# Mutating a nanobody against a bacterial HMA domain-containing protein

Target, a bacterial HMA domain-containing protein: MEQSKIVLLEVGGMSCGGCSANVKRILDSRPGVEYSSVDLSGGRAEVGYRPAETGPEALAAALARAGYAASVPPGGGAV

Starting nanobody, numbered sequentially like the target: QVQLQESGGGLVQPGGSLRLSCAASGTSISNTPLGWYRQAPGKERELVASISFFDTPDYAESVEGRFTISRDNVKNTLYLQMNSLKPEDTAMYYCRDFRHGSWGQGTQVTVSS

Predicted complex (target, then binder):
């Protein structure tokens, strides 16, 4: 049985559908990410990932490098 | 604890339709991110459809417009409606619970003339 986790990231800098699609592409391309779902209006990204390969800090860093401020909300962001 | 059982696979001609079911037990699927993967012989398992915690569906480009993911919270069952099937859709199809990391046993879909 393969371990998996889900995190909700708060994501800044998404102003349109193109930005949310770009955030999704960045997340989906990361090692260890199984899926992502980006909520443009809520400024959030749901990411399913394998914790042996990546984690919330690495995902937030990937978004930050592309210009999207990202953080794990208080309470850990776990779904 | 979480168990997933797929059904509904079979042999179908090109252009045909099938509906796959994934019955879940040991957890409620309400607000649970779920997905359908497929694996053809000699290929890596690939995600073809997912439904997020917020009920947002997403699809691989190769199946978009032909497949529809949905869930029935009363029956605790995930579905994949597959229309306009092509030979390249031939694969073993697996249900995935992203929260718990559980896989079903798979159901074979074969599209052949």
């Amino acid at each position: 049985m393969e371990q998996s986790k889900i995190v909700l990231l708060e994501v800044g800098g998404m102003s349109c559908g193109g930005c949310s699609a770009n955030v999704k592409r960045i997340l989906d391309s990361r090692p260890g990410v199984e899926y992502s779902s980006v909520d443009l209006s809520g400024g959030r990204a749901e990411v399913g990932y394998r914790p042996a390969e990546t984690g919330p800090e690495a995902l937030a860093a990937a978004l930050a490098r592309a210009g999207y401020a990202a953080s794990v909300p208080p309470g850990g962001g776990a779904v | 604890q979480v168990q997933l059982q797929e059904s509904g696979g079979g042999l179908v001609q090109p252009g045909g339709s099938l509906r796959l079911s994934c019955a879940a037990s040991g957890t409620s699927i309400s607000n649970t991110p779920l997905g359908w993967y497929r694996q053809a012989p000699g290929k890596e398992r690939e995600l073809v459809a997912s439904i997020s915690f917020f009920d947002t569906p997403d699809y691989a480009e190769s199946v978009e417009g032909r497949f529809t993911i949905s869930r029935d919270n009363v029956k605790n069952t995930l579905y994949l409606q597959m229309n306009s099937l092509k030979p390249e859709d031939t694969a073993m199809y697996y249900c995935r619970d992203f929260r718990h990391g559980s896989w079903g046993q798979g159901t074979q879909v074969t599209v052949s003339s």

All structures and changes in binding described here are computed predictions, not measurements.

## F53E

Would F53E hurt the binder's predicted grip on the target? Yes, severely. The template, meaning the best design so far, is the starting nanobody. Its CDR2 residue F53 lies against target V79 and makes a backbone hydrogen bond to target E46. The mutant finds no reliable pose, perhaps because glutamate removes a hydrophobic surface and brings negative charge near E46.

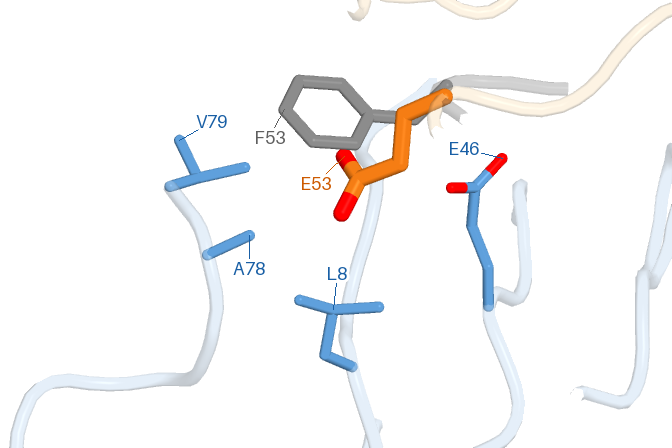
F53E near target L8, E46 and V79, with the old side chain gray, the new one orange and target residues blue. Only one of the repeated predictions is pictured each time, with dashes for its possible hydrogen bonds; some don't hold up in repeat predictions, and the text doesn't count them.

## T32L, F53M and R99Y

Is this mutant predicted to bind better than the template, worse, or the same? About the same, so it is not kept. CDR1 position 32 makes no lasting contact either way. M53 keeps the backbone bond and touches target L8, E46 and V79. In CDR3, Y99 trades arginine's hydrogen bond and packing with target V79 for contact with I6. Gains and losses may cancel.

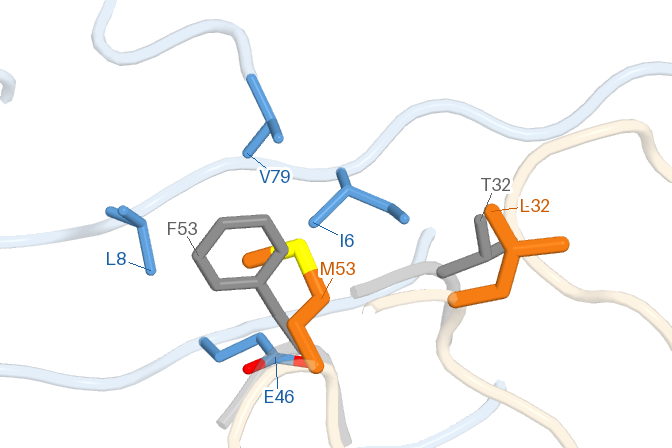
F53M and T32L, with target I6, L8, E46 and V79.

## R99L

How does R99L change predicted affinity? It probably lowers it. Leucine cannot make arginine's side-chain hydrogen bond to the backbone of target V79, and the mutant's placement becomes uncertain. That bond may be only part of the reason, since the mutant carrying Y99 tolerates its loss.

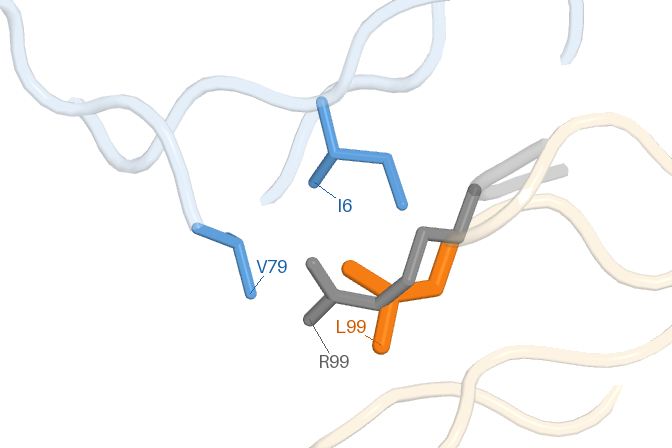
R99L beside target I6 and V79.

## S50N, F53M and R96H

Would these mutations weaken predicted binding? No, they would strengthen it greatly, and this mutant becomes the template. In CDR2, N50 rests against target Y35, which serine only grazes, and M53 again reaches target L8, E46 and V79. In CDR3, H96 gives up arginine's salt bridge to target E34 and just brushes S4.

Binder F54 adds contacts with target S37 and D39, P33 shifts from target Y35 to E46, and F98 loses its backbone bond to target S4. A better overall fit may outweigh the lost bonds, but no single mutation can be credited.

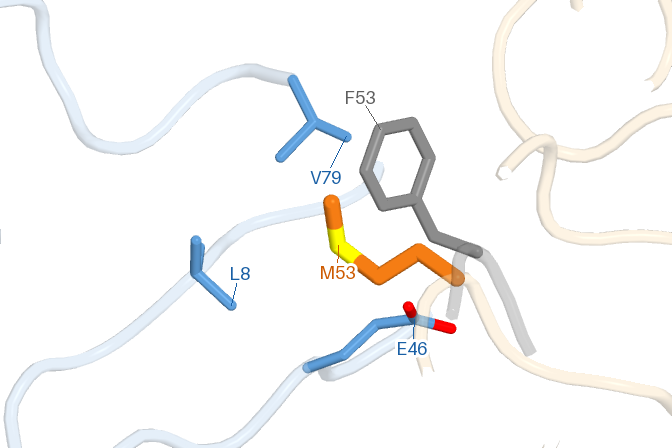
F53M with target L8, E46 and V79.

## P33L

Is P33L expected to be better, worse or the same for binding? Much worse. P33, in CDR1, sits against target I6 and E46, whereas the leucine mutant has no dependable pose. The longer side chain may not fit between the loop and these target strands.

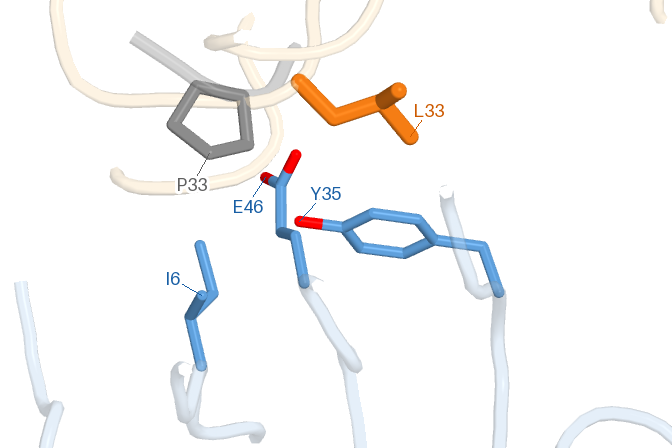
P33L near target I6, Y35 and E46.

## F54W and G101S

What do F54W and G101S do to predicted affinity? They probably raise it, and both enter the template. In CDR2, the larger ring of W54 keeps phenylalanine's contacts with target L8, S37, D39, R44 and E46 and adds V38 and A45. In CDR3, S101 hydrogen-bonds to the backbone of target S4, where glycine has no lasting contact, and binder F98 regains its own bond to S4. Broader packing, the added bonds or both could be responsible.

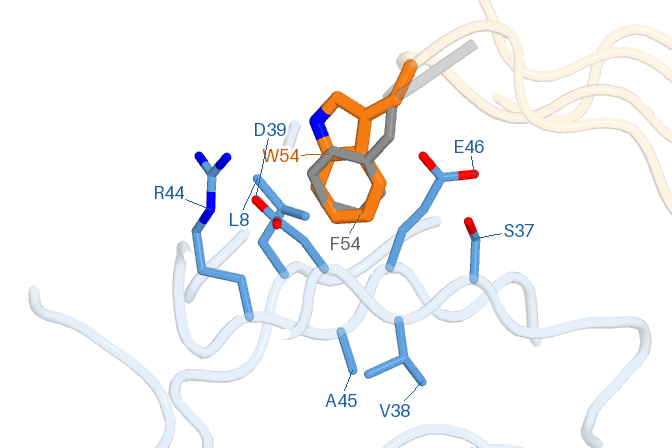
F54W against target L8, S37, V38, D39, R44, A45 and E46.

## D97Y and F98Q

Would D97Y with F98Q loosen the modelled grip? Yes, by a wide margin. Within CDR3, D97 only skims target S4, while F98 bonds to it through the backbone and lays its ring against target I6, E34 and Y35. The mutant cannot be placed with confidence. Swapping that ring for a polar amide is a likely cause, though the bulk of Y97 may contribute.

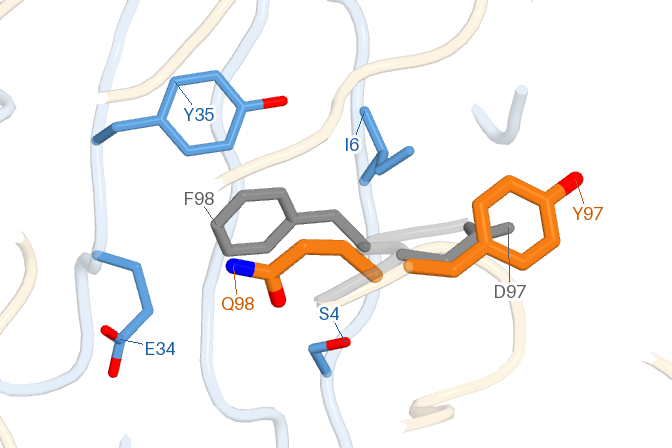
F98Q and D97Y overlaid on the template's pose, with target S4, I6, E34 and Y35.

## S101L

Is S101L better, worse or the same in predicted binding? Far worse. Leucine loses serine's hydrogen bond to the backbone of target S4 and hardly meets that residue. Binder H96 and F98 also lose their bonds to S4, and F98 leaves target E34. The small hydroxyl side chain seems to support a network holding CDR3 to the target's N-terminal segment.

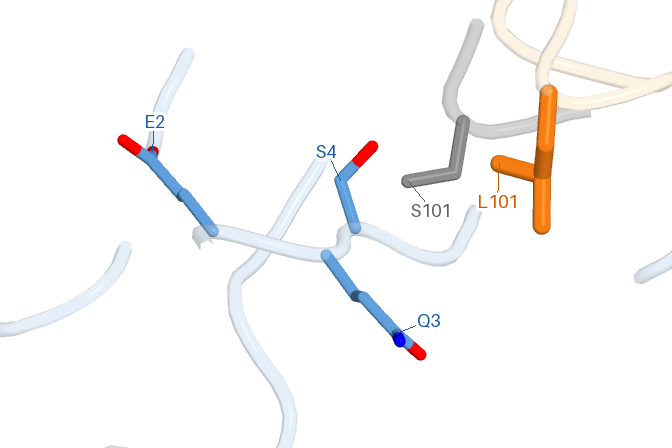
S101L beside target E2, Q3 and S4.

## T56V and D58F

How does this CDR2 pair affect expected affinity? It probably reduces it. Position 56 grazes target S37 with either side chain. D58 forms a salt bridge with target K24, despite the like charge of target D28 nearby. F58 merely rests against K24 and S37, and binder W54 loses target V38. The missing salt bridge is a plausible cost, though it is not tested alone.

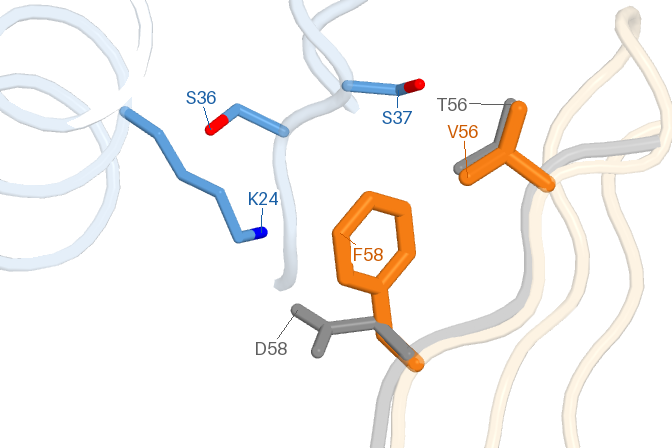
D58F and T56V with target K24, S36 and S37.

## D58Q and F98V

Would D58Q with F98V hurt predicted binding? Yes, badly. Neutral Q58 gives up the salt bridge to target K24 and touches Y35. The smaller V98 contacts target S4, K5 and I6 but leaves E34 and Y35, which binder framework residue L47 now meets. Binder positions 96, 98 and 101 all lose their hydrogen bonds to target S4, suggesting that the new packing is a poor substitute.

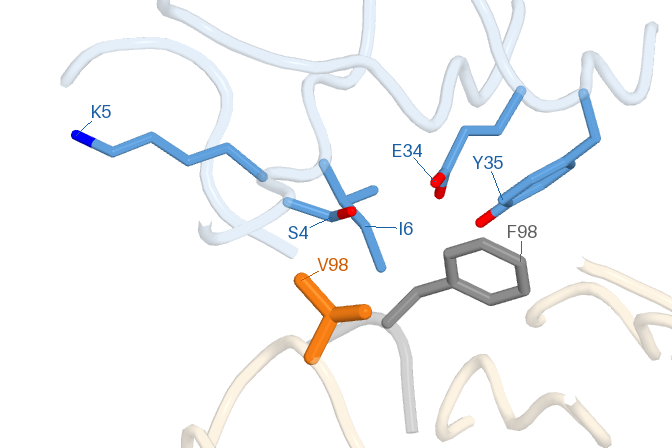
F98V among target S4, K5, I6, E34 and Y35.

## M53W and R99W

Is this mutant predicted to be better, worse or the same? Much worse. W53 keeps the backbone bond to target E46 but loses methionine's packing with L8, E46 and V79. W99 settles against target I6, which R99 only brushes in this template. A broad, rigid ring may fit position 53 less well than a flexible chain, although either mutation could be costly.

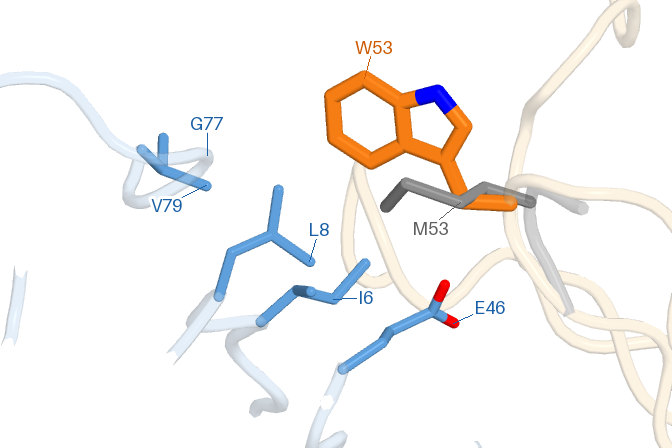
M53W near target I6, L8, E46 and V79.

## N31F

How does N31F change predicted affinity? It probably leaves it about unchanged, and the template keeps N31. Neither side chain at this CDR1 position contacts the target consistently, so the added ring appears to have nothing to bury itself against.

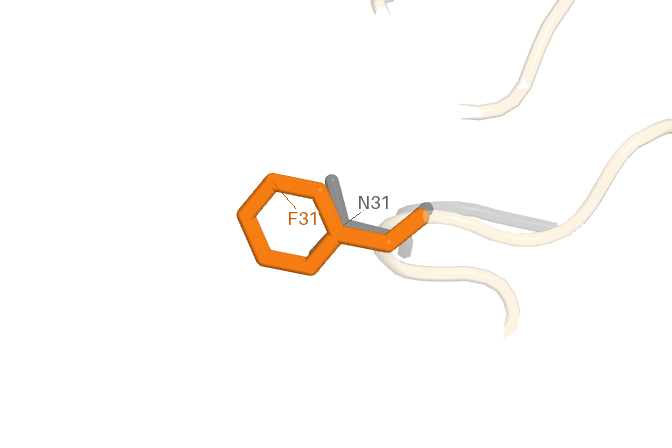
N31F, with no target residue close enough to be drawn.

## P33G

Would P33G weaken the predicted grip? No, it would improve it, and G33 joins the template. Proline presses on target I6 and E46, while glycine only skims these and Y35. Binder M53 now reaches target I6 and H96 reaches target M1, although W54 loses target V38. Removing the ring may give neighbouring residues room or freedom to settle, which also fits the result with leucine.

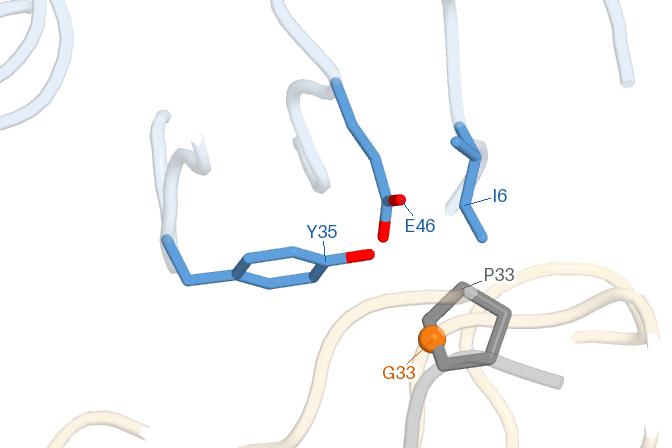
P33G beside target I6, Y35 and E46.

## D97S

Is D97S expected to bind better, worse or the same? Much the same, so D97 stays. Both side chains make only glancing contact with target S4, and the negative charge seems to matter little.

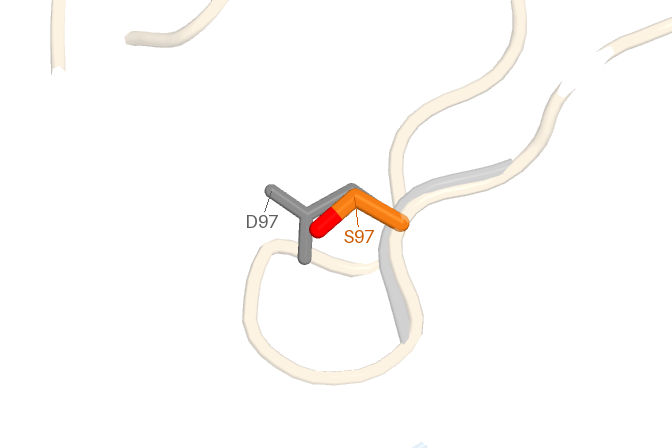
D97S, with no target residue near enough to show.

## F98L

What does F98L do to predicted affinity? It probably lowers it sharply. The template's F98 spans target I6, E34 and Y35, and with leucine no reliable pose emerges. Because leucine is also hydrophobic, this single mutation suggests that the size and flat shape of the aromatic ring matter.

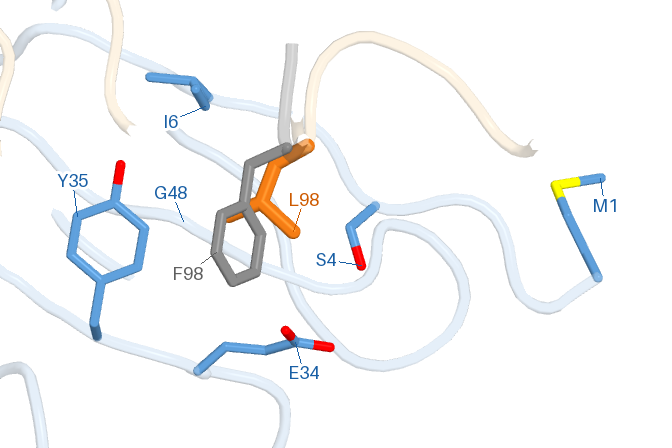
F98L near target S4, I6, E34 and Y35.

## T56S

Would T56S hurt modelled binding? No, it should hold about steady, and T56 is retained. Both residues lightly touch target S37, so threonine's methyl group seems dispensable. Binder W54 regains target V38 without a clear benefit.

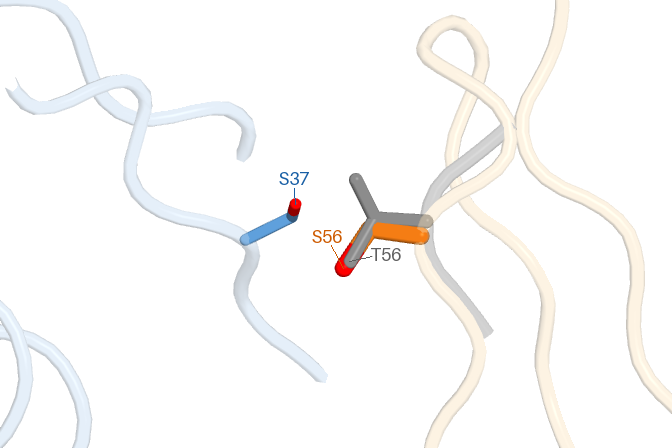
T56S beside target S37.

## G33T, S52D and F98P

Is this mutant better, worse or the same in predicted binding? Far worse, with no trustworthy pose. T33 adds bulk near target I6, Y35 and E46. In CDR2, D52 puts a charge in place of a serine that hydrogen-bonds to target S37. P98 removes the ring lying on target I6, E34 and Y35 and restricts the backbone that bonds to S4. Any of these could be responsible.

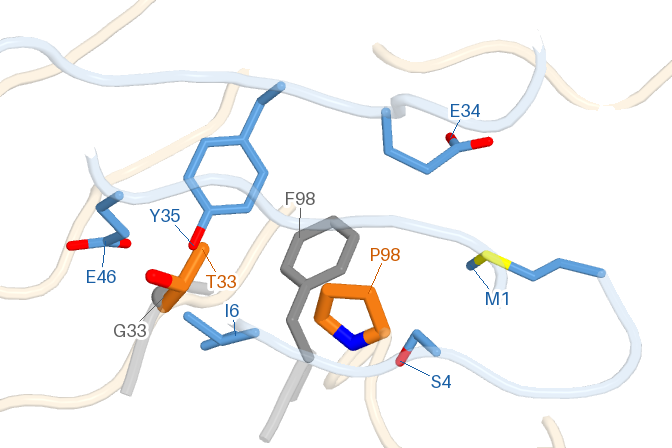
F98P and G33T overlaid on the template's pose, with target S4, I6, E34, Y35 and E46.

## N31V, M53I and S101Y

How do these mutations affect expected affinity? They probably lower it greatly. V31 loses a faint contact with target V79. The shorter, branched I53 holds on to target E46 but loses I6, L8 and V79. Y101 hydrogen-bonds to the backbone of target E2 instead of S4 and touches Q3 and S4, while binder H96 leaves target M1. The changes at 53 and 101 are the likelier causes.

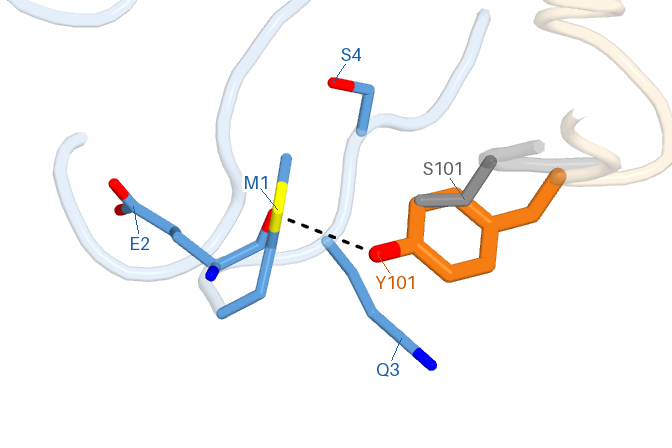
S101Y with target M1, E2, Q3 and S4.

## R99K and S101R

Would R99K with S101R hurt the predicted grip? Yes, severely. In the template, R99 lies against target V79 and S101 bonds to target S4, but the mutant has no convincing pose. K99 preserves the charge, whereas R101 puts a long, charged chain in place of a small hydroxyl. R101 is the more likely cause, though the two are not separated.

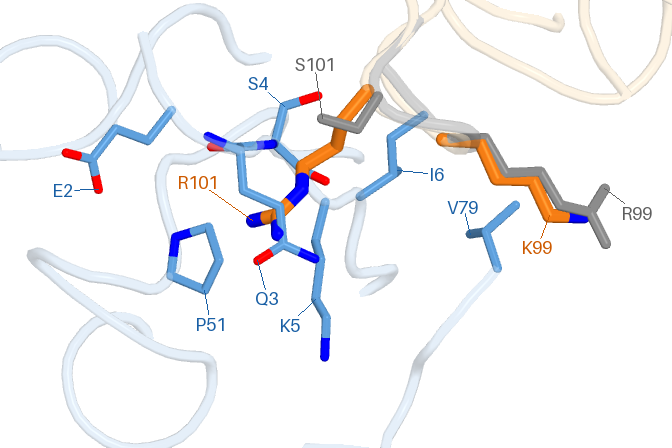
S101R and R99K overlaid on the template's pose, with target E2, Q3, S4, I6 and V79.

## What this target wants from a binder

The best design overall carries P33G, S50N, F53M, F54W, R96H and G101S. It has a confidently modelled interface and is predicted to bind far better than the starting nanobody.

Its sequence: QVQLQESGGGLVQPGGSLRLSCAASGTSISNTGLGWYRQAPGKERELVANISMWDTPDYAESVEGRFTISRDNVKNTLYLQMNSLKPEDTAMYYCHDFRHSSWGQGTQVTVSS

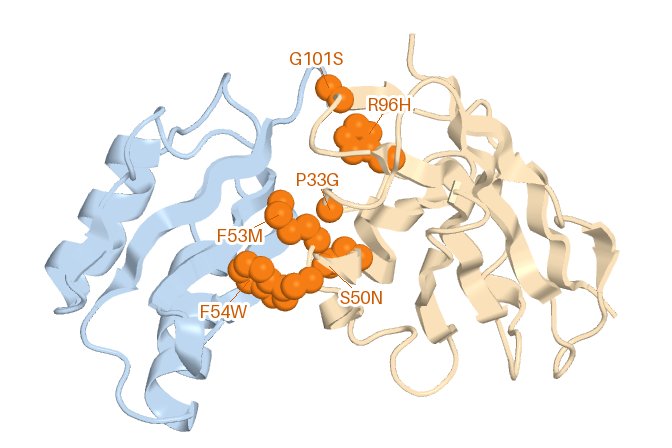
The final complex, with the target pale blue, the binder pale orange and the side chains that differ from the start as orange spheres.

In CDR2, the predictions favor a flexible hydrophobic chain at 53, reaching target I6, L8, E46 and V79, and a broad aromatic ring at 54 across target L8, S37, D39, R44 and E46. Around them, binder N50 meets target Y35, S52 bonds to target S37, and acidic D58 pairs with target K24. The evidence for N50, M53, W54 and H96 comes only from combined mutations.

In CDR3, they favor phenylalanine at 98 against target I6, E34 and Y35, and a small hydrogen-bonding serine at 101. These two and H96 all bond to target S4, while R99 rests on target V79. From the framework, binder Y37 bonds to target E34 and joins W103 against target M1.

In CDR1, glycine is the preferred residue at 33. Binder positions 31, 56 and 97 tolerate the single mutations tried, without gain. The predictions argue against bulk at 33 or 101, a negative charge at 53, leucine at 99 and a non-aromatic residue at 98, and less firmly against large rigid or branched side chains at 53 and removing the charge at 58.